# Reading a minibinder interface on a PadR family regulator

A helical tryptophan is the landmark of this site on a PadR family transcriptional regulator, the target of a 63-residue minibinder.

Target sequence: MGKQATEMLKGALEGIVLGILSDRAAYGYEITAWLRDQGFADIAEGTIYALLLRIEQRGYVDVVKEPSEKGPPRKVYTLNSAGARTLDEFWGNWSFLAERIEQLRTRVDAPPTDTIRTPTPRIEGEHS

Starting binder: SIEEIFIAALAPALAEFDEYLREARAARGDDSDDEDDELEIIDKGFDKMQESFVNIFMDMLNS

The binder's first helix runs from target W94 past F40 to T47, while its second meets target R54, K10 and L9. All structures and outcomes here come from prediction, not from measurement. Each variant is built on the current lead, the best design so far, and compared with it.

## 1. F17W

Problem: Binder F17, in the first helix, rests against target T47. What does a larger ring do?

Solution: Computed binding goes up, and the swap is kept. W17 touches target T47, A50 and L51, taking over the last from binder F46. The indole probably covers this helix face more fully.

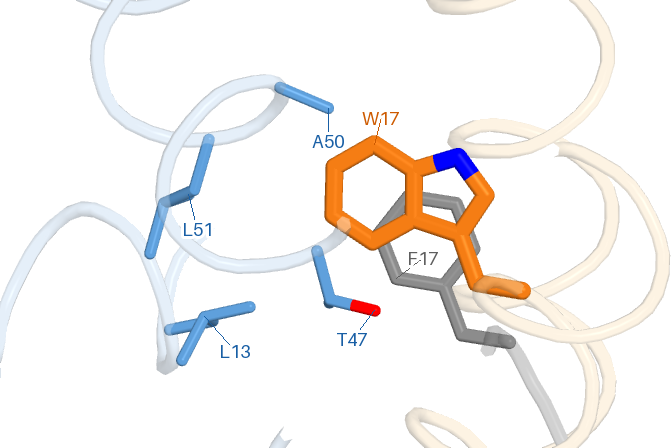
F17W, old side chain in gray and new in orange, with target L13, T47, A50 and L51 in blue. Dashes in these pictures mark polar contacts in a single prediction; the text goes by what most predictions agree on, which may be fewer bonds.

## 2. E3P, W17F, E51D

Problem: Binder E3 and E51 lack steady partners, while W17 spans target T47, A50 and L51. How does swapping all three fare?

Solution: Predicted affinity holds about level, so the current lead stays. F17 loses target L51, but P3 meets target W94 and D51 pairs with target K10. Gains and losses may cancel.

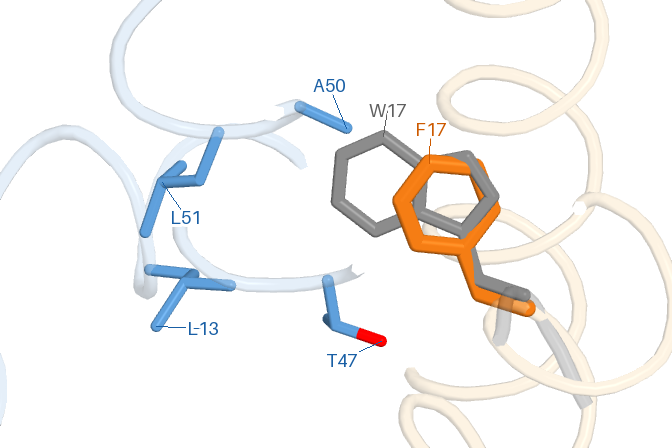
W17F beside target T47, A50 and L51.

## 3. M58F

Problem: Binder M58, late in the second helix, grazes target L9. Does a ring matter here?

Solution: Computed binding hardly moves, and methionine stays. F58 lies against target A5 and L9, contacts that apparently add little.

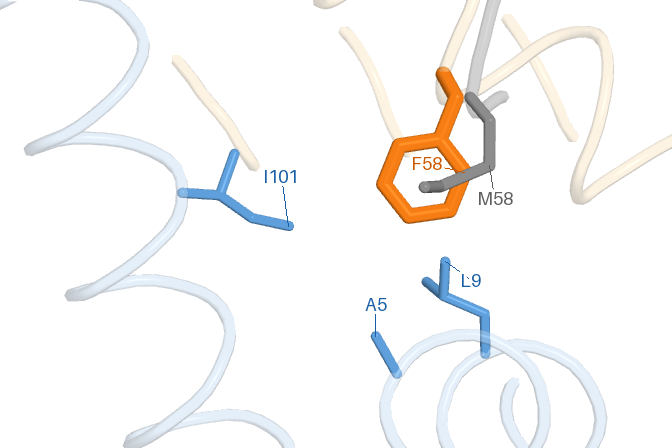
M58F with target A5, L9 and I101.

## 4. I2L, D43N, F46Y

Problem: Binder I2 touches target W94 and I101, D43 pairs with target R54, and F46 lies against target E14 and R54. What do these conservative swaps bring?

Solution: A predicted gain, and all three carry forward. L2 adds target A98, N43 hydrogen-bonds to target R54, and Y46 to the backbone of target K10. The added hydroxyl may contribute, but no swap can be credited alone.

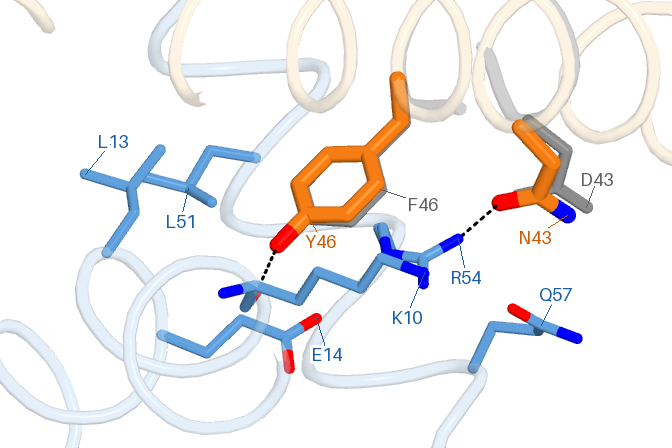
F46Y and D43N near target K10, E14 and R54.

## 5. L14Y, R25I, M58D

Problem: Binder L14 nestles among target L13, F40 and I43. Binder R25 skims target G46, Y49 and A50, and M58 brushes target A5 and L9. What follows from replacing them?

Solution: Predicted affinity decreases sharply, and the variant is dropped. It cannot be placed reliably on the target, so its contacts are unknown. Tyrosine might crowd the leucine's niche, or aspartate might suit its nonpolar neighbors poorly.

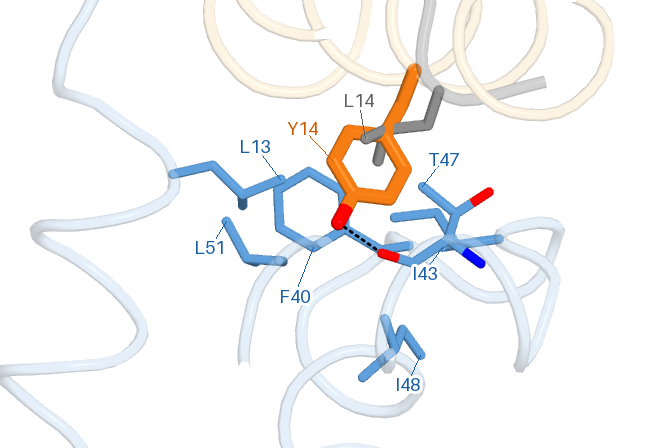
L14Y among target L13, F40, I43 and T47.

## 6. F6V, A11S, A15K

Problem: In the first helix, binder F6 contacts target A12, I16 and W94, A11 grazes target F40, and A15 has no steady partner. Which way does this trio go?

Solution: Predicted affinity increases, making this the current lead. V6 keeps only target W94, S11 brushes target G39 and F40, and K15 just reaches target D42. Charge attraction could contribute, but these sparse contacts do not explain the gain.

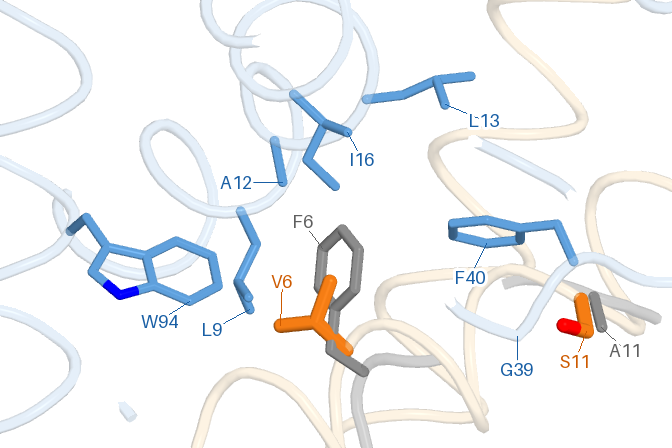
F6V and A11S with target A12, I16, G39, F40 and W94.

## 7. R25F

Problem: Binder R25 only skims target G46, Y49 and A50. What if its charge gives way to a ring?

Solution: The swap is expected to help and is kept. F25 has no steady target contact, yet binder E38 now hydrogen-bonds to target Y49 and binder L14 reaches target T47. The effect may be indirect, through how the helices sit.

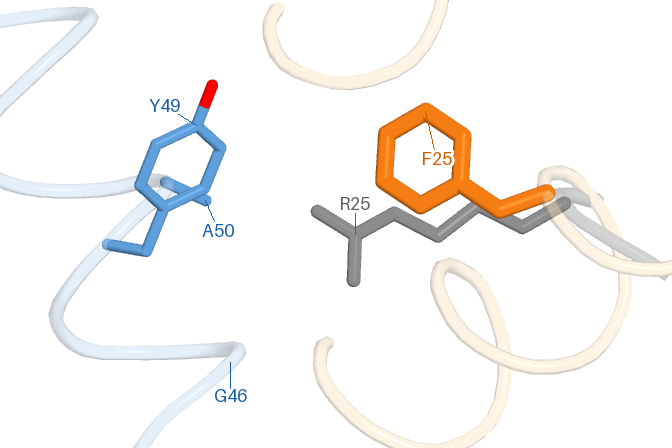
R25F near target G46, Y49 and A50.

## 8. E51D

Problem: Binder E51 now forms a salt bridge with target K10. Does the acid's length matter?

Solution: Computed binding is essentially unchanged, and glutamate remains. D51 makes the same bridge, perhaps because the flexible lysine adapts.

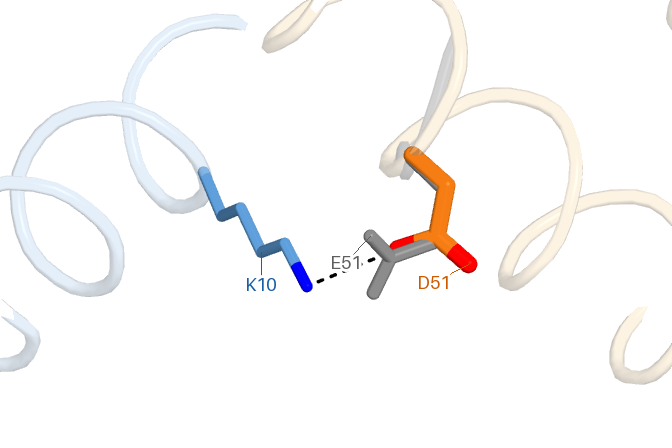
E51D beside target K10.

## 9. W17Y, N43K, Y46D

Problem: Binder W17 covers target T47, A50 and L51, while binder N43 and Y46 both engage target R54. How are a smaller ring and two new charges received?

Solution: The predicted loss is large, so none is kept. No trustworthy bound arrangement emerges. Lysine may repel target R54, and aspartate removes a ring that lay against it.

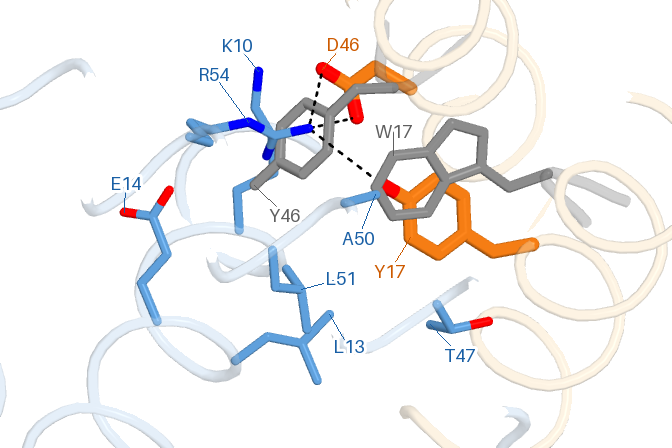
W17Y and Y46D with target E14, T47, L51 and R54.

## 10. L10V

Problem: Binder L10 sits against target L13 and F40. What difference does one carbon fewer make?

Solution: Computed binding goes down steeply, and leucine stays. V10 keeps target F40 but loses L13, and binder K15 loses its salt bridge to target D42. Valine is probably too short, and it also favors helices less.

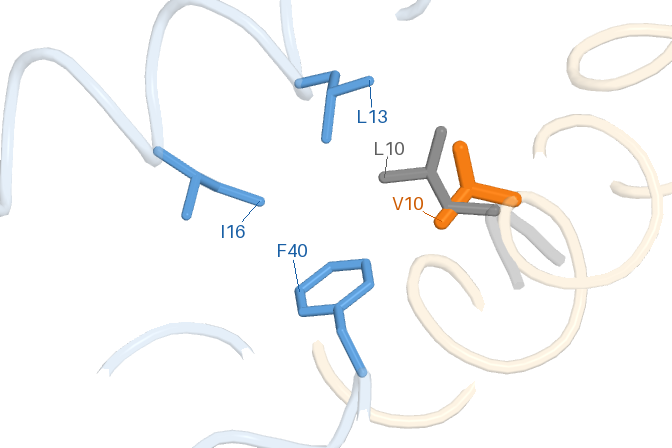
L10V with target L13, I16 and F40.

## 11. W17Y

Problem: Binder W17 lies across target T47, A50 and L51. What does tyrosine do on its own?

Solution: Predicted affinity is about the same, and the current lead stands. Y17 releases target L51, which binder Y46 picks up, possibly compensating. This points toward positions 43 and 46 for the loss in variant 9.

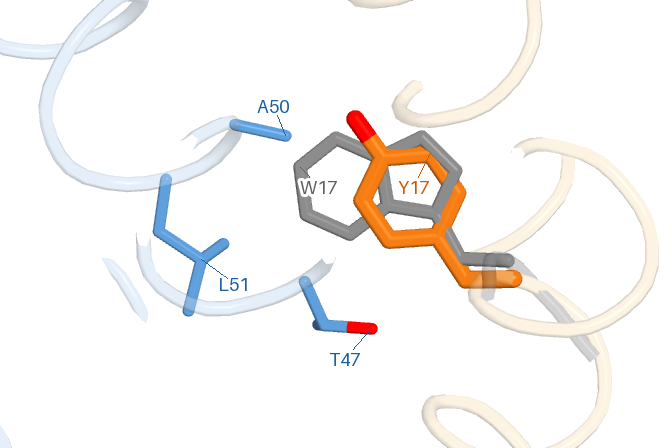
W17Y against target T47, A50 and L51.

## 12. N43D

Problem: Binder N43 hydrogen-bonds to target R54. What comes of restoring the negative charge?

Solution: No clear change is predicted, so asparagine stays. D43 regains the salt bridge, suggesting that either polar link serves.

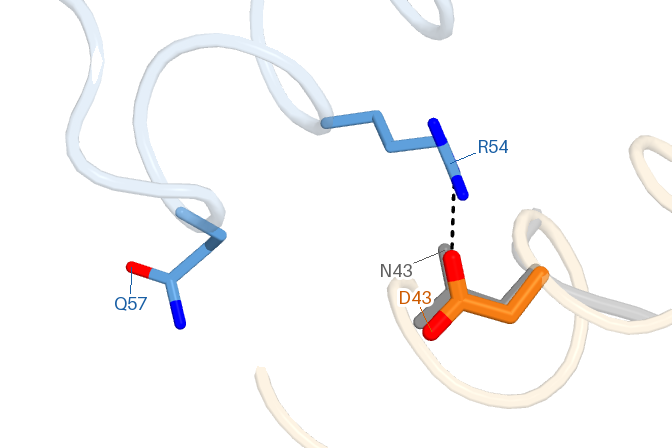
N43D near target R54 and Q57.

## 13. M58L

Problem: Binder M58 now touches target M1. How does a branched side chain compare?

Solution: Computed binding stays level, and the swap is set aside. L58 also touches target M1, a spot that seems undemanding about hydrophobic shape.

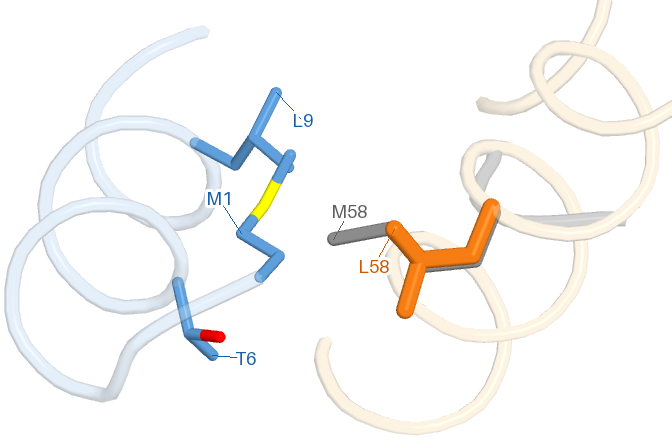
M58L with target M1, T6 and L9.

## 14. E3A, W17F, E51D

Problem: Binder E3 now leans on target W94, W17 covers target T47, A50 and L51, and E51 pairs with target K10. What if all three shrink?

Solution: Together they are expected to hurt, and are not kept. A3 and D51 retain those partners, but F17 loses target L51 and binder L14 loses target T47. E51D alone is neutral, so suspicion falls on the other swaps, though variant 2 tolerates W17F in another setting.

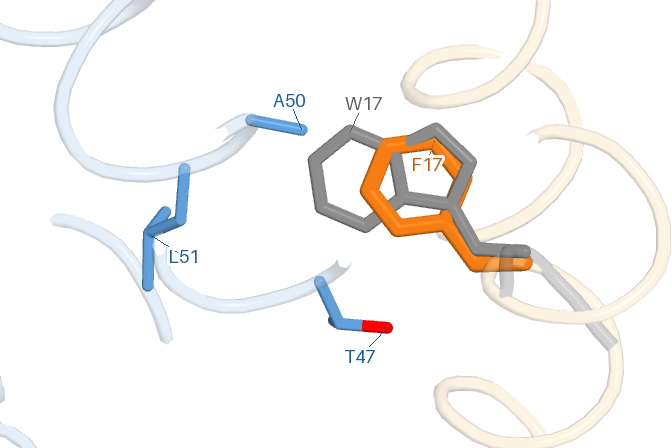
W17F facing target T47, A50 and L51.

## 15. L2W, L10M, F53W

Problem: Binder L2 touches target W94, L97, A98 and I101, L10 meets target L13 and F40, and F53 meets target L9. What does extra reach bring?

Solution: A large predicted loss leaves the current lead in place. M10 adds target A12 and I16, and W53 also reaches A12. However, W2 loses target L97, and binder V54 leaves target T6 and K10. The added bulk may displace the second helix.

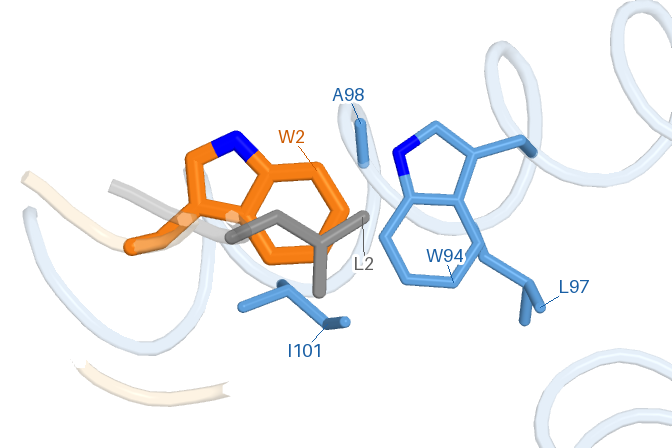
L2W with target W94, L97, A98 and I101.

## 16. L2F, I7W, Y46Q

Problem: Binder L2 occupies the patch around target W94, I7 touches target G39 and F40, and Y46 lies against target R54. What happens with two rings added and one removed?

Solution: Predicted affinity decreases greatly, and the variant is discarded. F2 keeps the same partners, W7 meets target I16, Q38 and F40, and Q46 hydrogen-bonds to target E14, while binder E38 loses target Y49. Crowding or the missing tyrosine could be responsible, but neither is isolated.

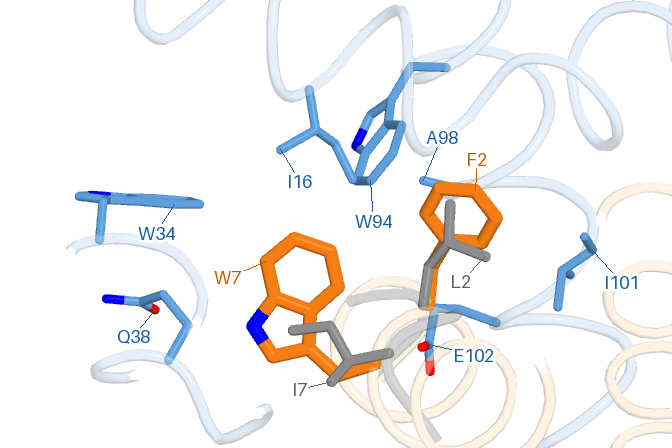
L2F and I7W with target I16, Q38, W94 and I101.

## What this target wants

The best design is variant 7, carrying I2L, F6V, A11S, A15K, F17W, R25F, D43N and F46Y. Its computed binding is far above that of the start, and its interface is modelled with confidence.

Final binder: SLEEIVIAALSPALKEWDEYLREAFAARGDDSDDEDDELEIINKGYDKMQESFVNIFMDMLNS

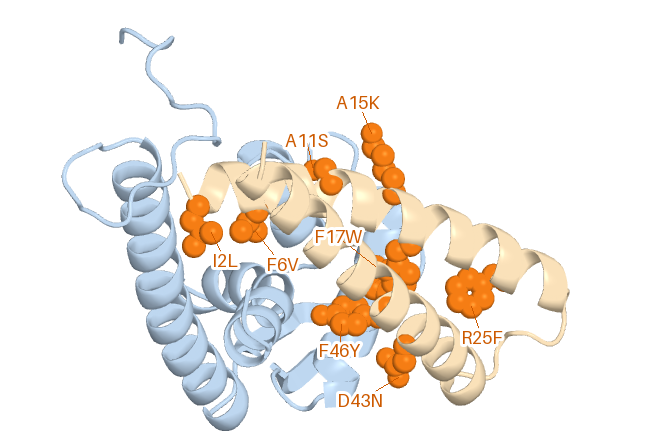
The final complex, with the target pale blue, the binder pale orange and side chains changed from the start as orange spheres.

The predictions favor aliphatic side chains along the first helix: binder L2 and V6 at target W94, and binder I7, L10 and L14 around target F40. Leucine at position 10, which also reaches target L13, has the clearest support. Position 17 suits tryptophan or tyrosine over target T47 and A50, and phenylalanine is favored over arginine at 25 despite lacking a steady contact.

In the second helix, they favor a ring at 46 and asparagine or aspartate at 43, both facing target R54. Either acid at 51 serves target K10, and position 58 accepts methionine, leucine or phenylalanine. Binder F53 and F57 cover target L9, while binder K15 and E38 add polar links to target D42 and Y49.

The predictions argue against shortening binder L10 to valine. Less certainly, since these swaps come in groups, they disfavor large rings at 2, 7 and 14, tryptophan at 53, lysine at 43, aspartate at 58 and removal of the ring at 46.